# Side-chain edits in a minibinder directed at precorrin isomerase

The target is a bacterial precorrin isomerase, or possibly one domain of it: MHRITEIAPQAIEGESFRIIAKEFDQQTGLCQKDIIPEQFAVIQRVIHATGDFSFAKLLHFHPGAIEAGCEAIRSGKNILTDVNMAVAGISKAILAPYGGKVICKVADPEIAQLALERGLTRSQAAIEEGMIENVGIVAIGNAPTALITIMKLIQEDKIRPELIVGVPVGFVNAPESKEILQEQDFPFITCEGRKGGTTVSVAIVNALLRLL

The starting design is a 65-residue minibinder: SGQTLEEILEEFMGHVALKFWAYPDALANLVEEGSSFEWAIRKVESFRDELEDRINDLAEYLRQQ

Predicted structure:
């Protein structure tokens, strides 16, 4: 353990990214050169974070997604997440110069009472309260219900984030919620099927931050 | 779907890839930010809550089989 803790995380990351790029075509059956470089940067970081090359085929990008996400950050807008671990994982150091914050209200003391008063789940109330705070990117990795709530609010013209990163994980409702997201005419990044998770949502947002 | 229980449980393990060291950015950020014990507790509780969600998701899926 002592010898492992002396290895810089940045050196491990750089080596991992190099290996992923080198092996990409063979591991995925795709051609890296056919992929938009900015999309490849996102895919690469997701593969690095998960160890799973299948995300190369599973990730889907609305044509305007990366530009929308980067512009939201440059404009100083906030990033809303469905769980506090995503707040921990997203790089505040890169975000801070642009003026935005990473927000998750699910554990805030007042949210349980607001949820009860409004007839909502805690997660739904946290999403509604968080969206008030100038949110440009919504990143959902844990709860399909949070993704569904966001899509409903957009359809009702109550919110208009620039980008939805919608990658909930799970057997039940997660695949369906992401299929519905792909049918929408607003910018999204998502993935097919049961795969996803907080790790994936964080990797996507951090990749956008690194593209600025 | 026709999956064996073993196949379903293997997928579940992929969903719960809850590794404290698998979130190196999160650990680095906690240190760099000088996070309070209360803020660190919220992150730890987030791991617990996410695991509970994955367990409930699995249980619901198995009931549908």
């Amino acid at each position: 353990m002592h010898r492992i803790t002396e290895i810089a995380p940045q050196a491990i990351e750089g080596e991992s990214f190099r290996i992923i790029a080198k092996e990409f075509d063979q591991q995925t059956g795709l051609c890296q050169k056919d992929i938009i470089p900015e999309q490849f940067a996102v895919i690469q970081r997701v593969i690095h974070a998960t160890g799973d090359f299948s995300f190369a085929k599973l990730l889907h990008f609305h044509p305007g997604a990366i530009e929308a996400g980067c512009e939201a950050i440059r404009s100083g807008k906030n990033i809303l997440t469905d769980v506090n671990m995503a707040v921990a994982g997203i790089s505040k150091a890169i975000l801070a110069p642009y003026g935005g914050k990473v927000i998750c209200k699910v554990a805030d003391p007042e949210i349980a009472q607001l949820a009860l008063e409004r007839g909502l789940t805690r997660s739904q109330a946290a999403i509604e309260e968080g969206m008030i705070e100038n949110v440009g990117i919504v990143a959902i990795g844990n709860a399909p219900t949070a993704l569904i709530t966001i899509m409903k609010l957009i359809q009702e013209d109550k919110i208009r984030p620039e980008l939805i990163v919608g990658v909930p994980v799970g057997f039940v409702n997660a695949p369906e919620s992401k299929e519905i997201l792909q049918e929408q005419d607003f910018p999204f990044i998502t993935c097919e099927g049961r795969k996803g998770g907080t790790t994936v949502s964080v990797a996507i947002v951090n990749a956008l931050l690194r593209l600025l | 779907s026709g999956q064996t229980l073993e196949e379903i449980l293997e997928e579940f393990m992929g969903h719960v890839a809850l590794k404290f060291w698998a979130y190196p950015d999160a650990l680095a950020n906690l240190v760099e930010e000088g996070s309070s014990f209360e803020w660190a507790i919220r992150k730890v509780e987030s791991f617990r809550d996410e695991l509970e969600d994955r367990i409930n998701d699995l249980a619901e899926y198995l009931r549908q089989q």

The site combines a helical stretch of the target, including Asn84, Met85, Ala88 and Lys92, with loops bearing Asn142, Val169 through Val172, and Arg194. The binder lays two helices across it, and both contact target Phe171.

All structures and binding outcomes described here are computed rather than measured. Each mutant is compared with the parent sequence, meaning the best design up to that point.

## H15V+Q64F

Binder His15, in the first helix, rests against target Val169, Gly170 and Phe171, while Gln64, in the second, only grazes target Val172. In the H15V+Q64F mutant, predicted recognition of the target is far poorer, and neither edit is kept. No reliable bound arrangement emerges. A short, branched valine may fail to cover the loop as histidine does, although the two edits cannot be separated.

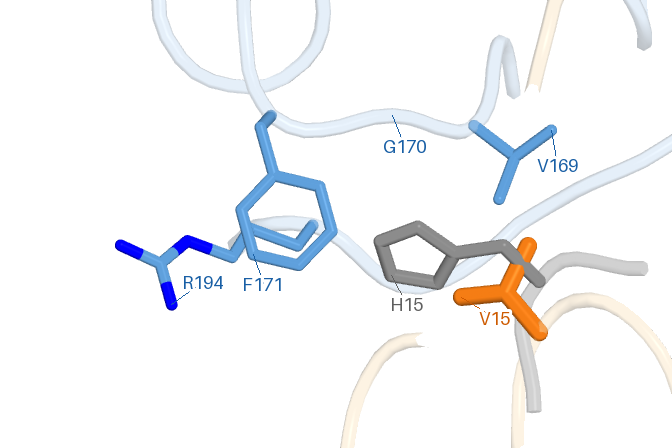
H15V beside target Val169, Gly170, Phe171 and Arg194, with the old side chain gray, the new one orange and target residues blue. Dashes in these pictures mark polar contacts in a single prediction; only those that persist from model to model count as bonds in the text.

## Q3E

Gln3, in the binder's N-terminal loop, hydrogen-bonds to target Arg194. The Q3E mutant is expected to bind more strongly than the parent sequence, and replaces it. Glu3 forms a salt bridge with Arg194, and binder Tyr61 gains contact with target Val172. Glutamate has nearly the shape of glutamine, so the benefit probably comes from placing a negative charge beside the positive guanidinium group.

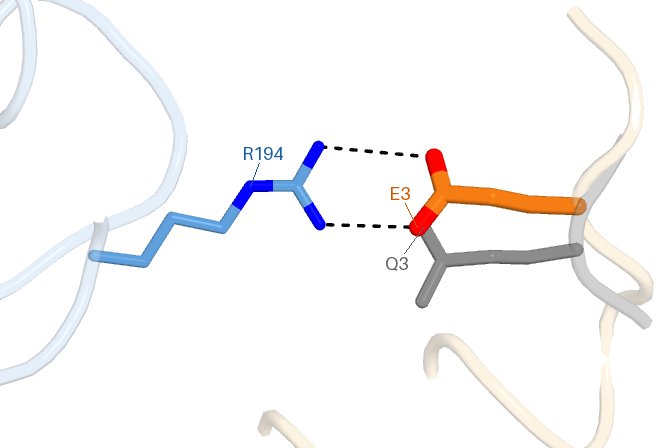
Q3E beside target Arg194.

## F12H+Y23M+L58F+E60R

Binder Phe12 lies against target Phe171, which Leu58 only brushes. Binder Tyr23 meets target Met85 and Thr198, and Glu60 meets target Val172. Together these edits seem to hurt predicted binding severely, and the parent sequence stands. The mutant cannot be placed on the target with confidence. A more polar ring at position 12 could weaken the hydrophobic cluster around Phe171, but any of the edits may contribute.

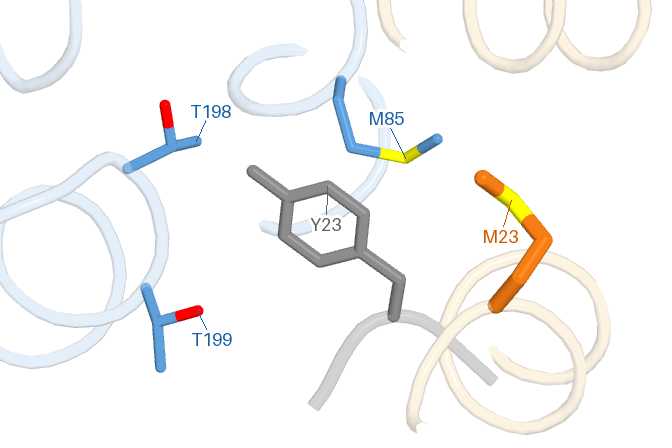
Y23M, laid onto the parent's pose, with target Met85, Thr198 and Thr199.

## K19L+L58Y

Lys19, in the binder's first helix, has no lasting target contact, and Leu58, in the second, lightly touches target Phe171. If K19L+L58Y is introduced, binding is predicted to improve, so both edits are carried forward.

Leu19 still has no steady partner, and Tyr58 remains at the edge of Phe171. Elsewhere, binder Trp39 settles against target Asn84 and Val87, binder Lys43 shifts from those residues to Met85, and binder Leu30 leaves target Ala88. Contacts at the edited positions do not explain the gain, which may be indirect.

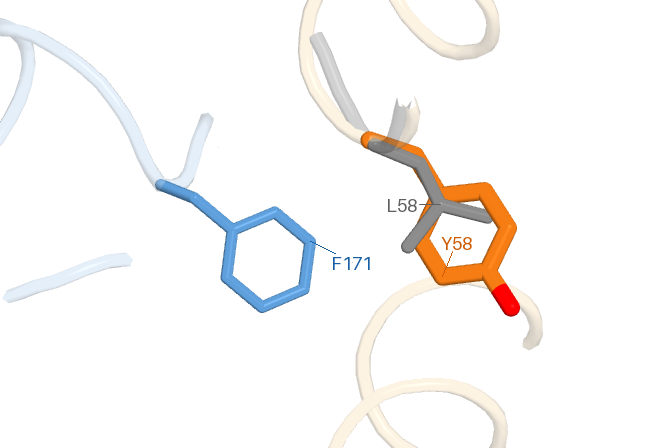
L58Y beside target Phe171.

## D49E+E50M

In the binder's second helix, Asp49 makes no persistent contact, whereas Glu50 lies against target Val83 and hydrogen-bonds to Thr198. The modelled interface after D49E+E50M is plausibly much less stable, and the pair is discarded. No dependable pose is obtained. Methionine cannot reproduce the hydrogen bonding of a carboxylate, which makes E50M the likelier cause, though it is not tested alone.

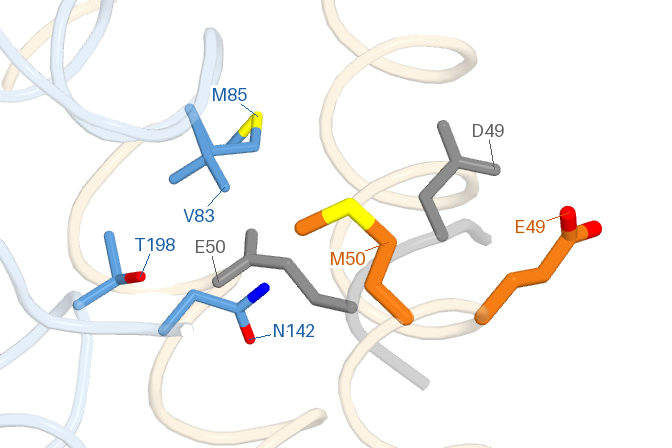
D49E+E50M, laid onto the parent's pose, with target Val83, Met85, Asn142 and Thr198.

## W21R+R42L+K43V+Y58L

Trp21, in the binder's first helix, has no steady partner on the target. In the second helix, Arg42 forms a salt bridge with target Asp108, Lys43 contacts target Met85 and Ala88, and Tyr58 grazes target Phe171. In this mutant, predicted recognition is far better. It becomes the parent sequence, returning position 58 to leucine.

Arg21 hydrogen-bonds to the backbone of target His48, Ala49 and Thr50 and rests against Thr50. Leu42 gives up the salt bridge and only skims target Asn84 and Ala107, Val43 retains the Ala88 contact, and Leu58 stays marginal. Arginine is long and can donate hydrogen bonds to neighbouring backbone carbonyls, so the new attachment to this helical segment is an attractive explanation. Its share of the gain is not isolated, however.

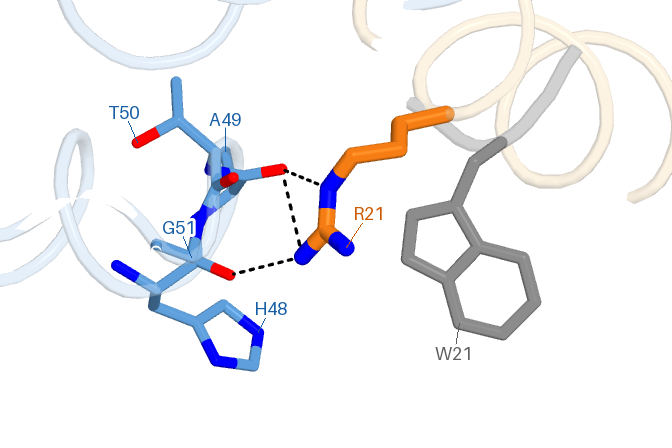
W21R with target His48, Ala49, Thr50 and Gly51.

## W39E

Trp39, in the binder's second helix, covers target Asn84 and Val87. The W39E mutant is expected to bind on par with the parent sequence, which is retained. Glu39 has no steady contact, and binder Ala26 and Val43 lose their packing with target Ala88. Binder Leu30 now meets Ala88 and Leu42 meets target Asn84, which may compensate for the missing ring.

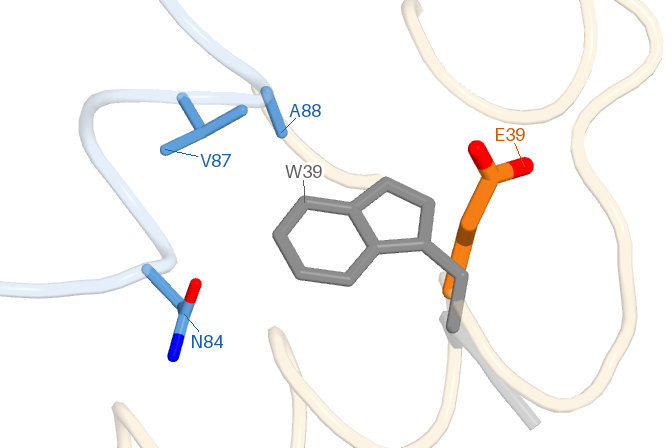
W39E with target Asn84, Val87 and Ala88.

## E3S+F12I+H15Y+F47Q

Binder Glu3 pairs with target Arg194, Phe12 contacts target Phe171, His15 spans target Val169 to Phe171, and Phe47 rests on target Met85. The combination appears to hurt computed binding greatly and is not adopted.

Ser3 offers Arg194 a hydrogen bond in place of the salt bridge, Ile12 hardly reaches Phe171, and Tyr15 retains only Val169. Gln47 still meets Met85, while binder Tyr61 loses target Val172. Thinner packing around the Phe171 loop and the lost charge pair probably both contribute.

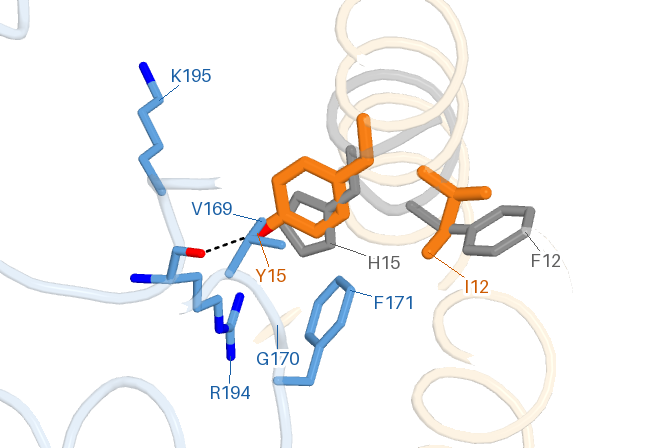
F12I+H15Y with target Val169, Gly170, Phe171, Arg194 and Lys195.

## Y23F+W39E+R48P+R54Q

Binder Tyr23 contacts target Met85, Trp39 covers target Asn84 and Val87, and Arg48 has no regular partner. Binder Arg54 hydrogen-bonds to target Asn142 and lies along Val169. If these edits are introduced, predicted binding stays about the same, and the parent sequence is unchanged.

Phe23 keeps Met85, and Gln54 keeps Val169 without the Asn142 bond. Neither Glu39 nor Pro48 engages the target. Among other shifts, the bonds from binder Arg21 to target Thr50 and from binder Ser46 to target Asn84 disappear, while binder His15, Leu42 and Asp57 gain packing. The Tyr23 hydroxyl and the Arg54 hydrogen bond thus seem dispensable in this setting. Even proline, usually disruptive in a helix, has no evident net cost.

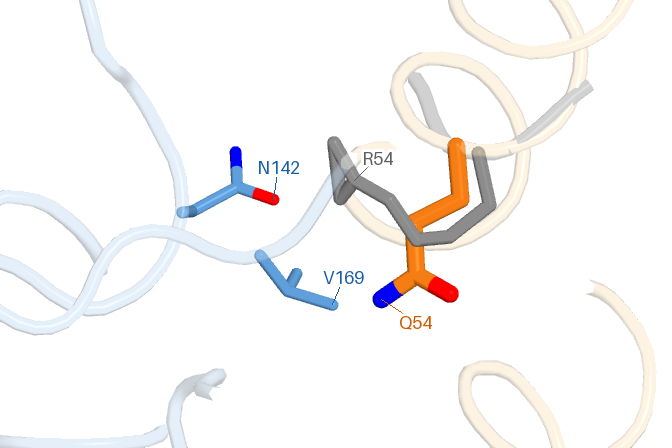
R54Q with target Asn142 and Val169.

## E11T

Glu11, in the binder's first helix, touches target Phe171 and forms a salt bridge with Arg194. After E11T, the modelled interface is plausibly as stable as before, and the edit is not taken up. Thr11 preserves only the Phe171 contact, but binder His15 gains a hydrogen bond to the Arg194 backbone and binder Leu58 closes on Phe171. These gains, with Glu3 still available to Arg194, may offset the lost salt bridge.

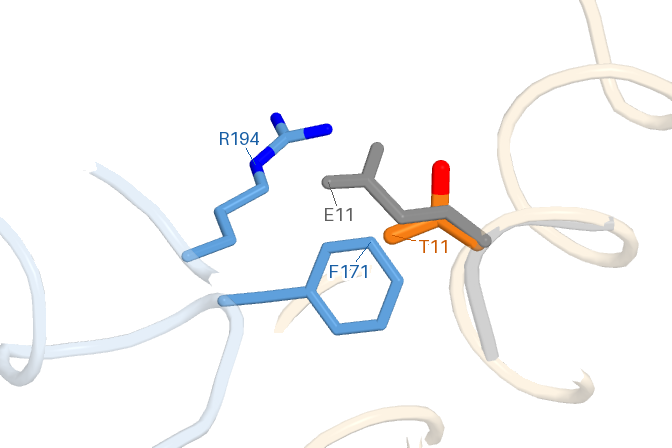
E11T with target Phe171 and Arg194.

## L19T

In the current parent sequence, binder Leu19 lightly touches target Met85 and Thr199. In the L19T mutant, predicted recognition is intact but no better, so leucine stays. Thr19 brushes the same residues, along with target Val169 and Thr198. Binder Arg54 gains a bond to the Val169 backbone, while binder Asn29, Ser46 and Phe47 each lose some contact. The loose fit may explain why a small polar residue serves as well as leucine.

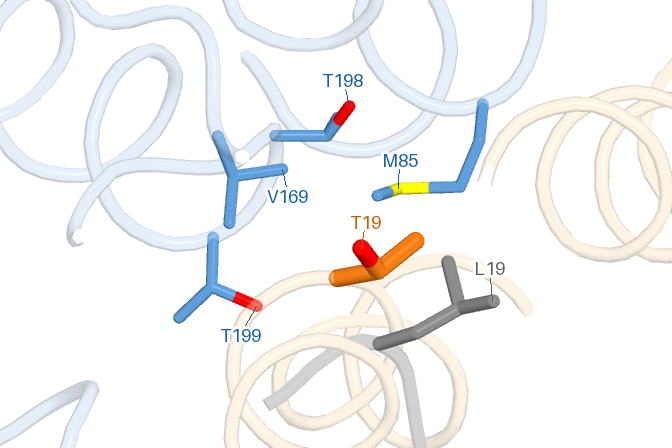
L19T with target Met85, Val169, Thr198 and Thr199.

## E3I+I8L+L19I+R54H

Binder Glu3 pairs with target Arg194, Ile8 lies against target Phe171, Leu19 grazes target Met85 and Thr199, and Arg54 engages target Asn142 and Val169. This mutant is expected to bind far more weakly than the parent sequence and is set aside.

Ile3 scarcely reaches Arg194. By contrast, Leu8 and His54 keep their predecessors' contacts, Ile19 still grazes Thr199, and binder Leu58 gains packing with Phe171. The lost salt bridge is the clearest change and agrees with the Q3E result, although the other altered shapes may add to the penalty.

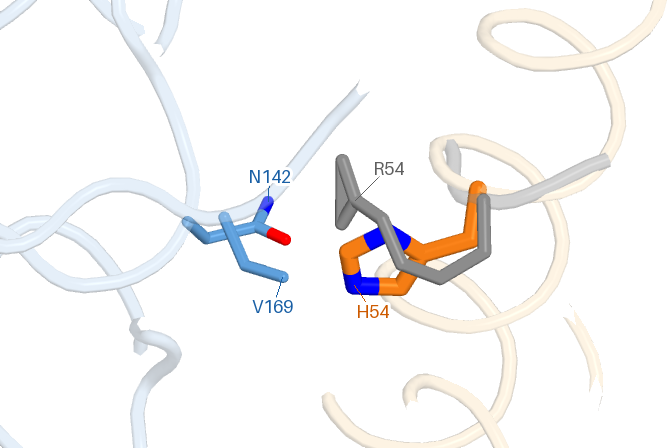
R54H with target Asn142 and Val169.

## A26T

Ala26, in the binder's first helix, sits against target Ala88. A26T seems not to matter for predicted binding, and alanine is kept. Thr26 makes the same contact and nothing else shifts, suggesting room for a slightly larger side chain but no target partner for its hydroxyl.

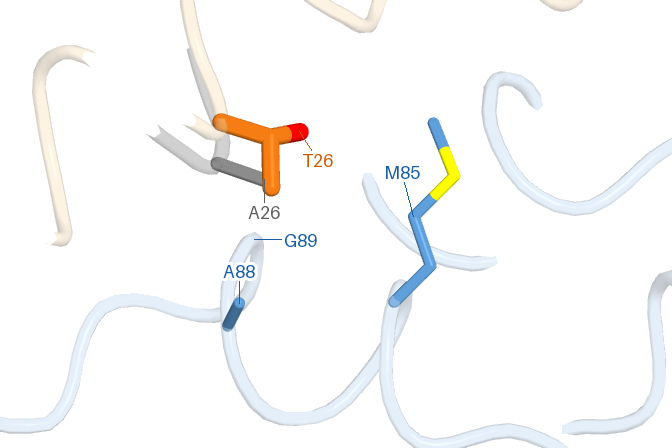
A26T with target Met85, Ala88 and Gly89.

## W39M

This edit replaces the binder's Trp39 ring, which lies over target Asn84 and Val87, with a flexible nonpolar chain. With W39M introduced, binding is predicted to stay about the same, and the parent sequence remains. Met39 holds only Val87, and binder Ala26 loses target Ala88. New packing of binder Leu30 on Ala88 and binder Leu42 on Asn84 may again make up the difference.

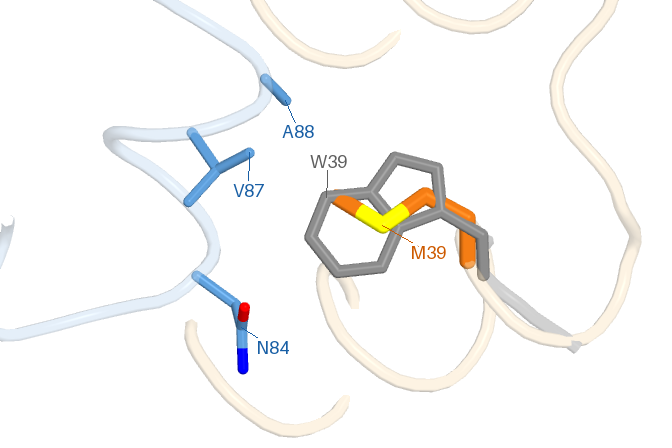
W39M with target Asn84, Val87 and Ala88.

## W39A

Here binder Trp39, which contacts target Asn84 and Val87, is cut back to a methyl side chain. The computed interface after W39A is plausibly as stable as before, and the edit is not carried forward. Ala39 makes no lasting contact, and binder Leu30 and Leu42 again move onto target Ala88 and Asn84. Binder Val43 leaves Ala88, and Arg21 loses its bond to target Thr50. Since glutamate, methionine and alanine are all tolerated, the tryptophan probably adds little that its neighbours cannot supply.

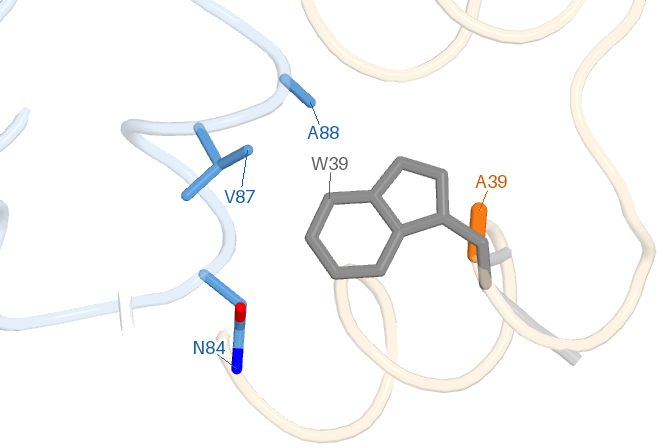
W39A with target Asn84, Val87 and Ala88.

## The resulting design and the target's preferences

The best design overall is the one obtained with W21R+R42L+K43V+Y58L: SGETLEEILEEFMGHVALLFRAYPDALANLVEEGSSFEWAILVVESFRDELEDRINDLAEYLRQQ

It differs from the start by Q3E+K19L+W21R+R42L+K43V and is predicted to bind far better, with a confidently modelled interface.

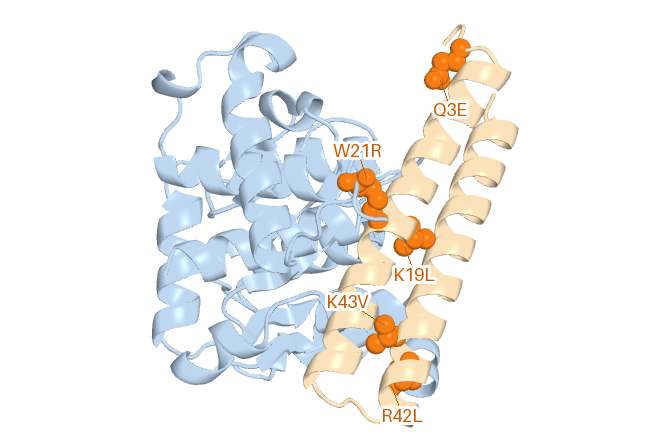
The whole final complex, with the target pale blue, the binder pale orange and side chains that differ from the start as orange spheres.

The predictions favor an acidic residue at binder position 3, facing target Arg194, the only gain traced to a single edit. They also favor Arg21 reaching the backbone of target His48 to Thr50, together with nonpolar Leu42 and Val43 on the binder. Around target Phe171, they favor keeping the rings of binder Phe12 and His15, and near target Thr198 the carboxylate of binder Glu50, although this evidence comes from combined edits. Binder Ser46, Asp53, Asp57 and Tyr61 supply further hydrogen bonds, and Glu33 pairs with target Lys92, but none of these is varied.

Binder position 39 accepts very different side chains, and positions 11, 19 and 26 each accept threonine. The changes to avoid, on these predictions, are those that remove the negative charge at position 3 or 50 or reshape the rings at positions 12 and 15.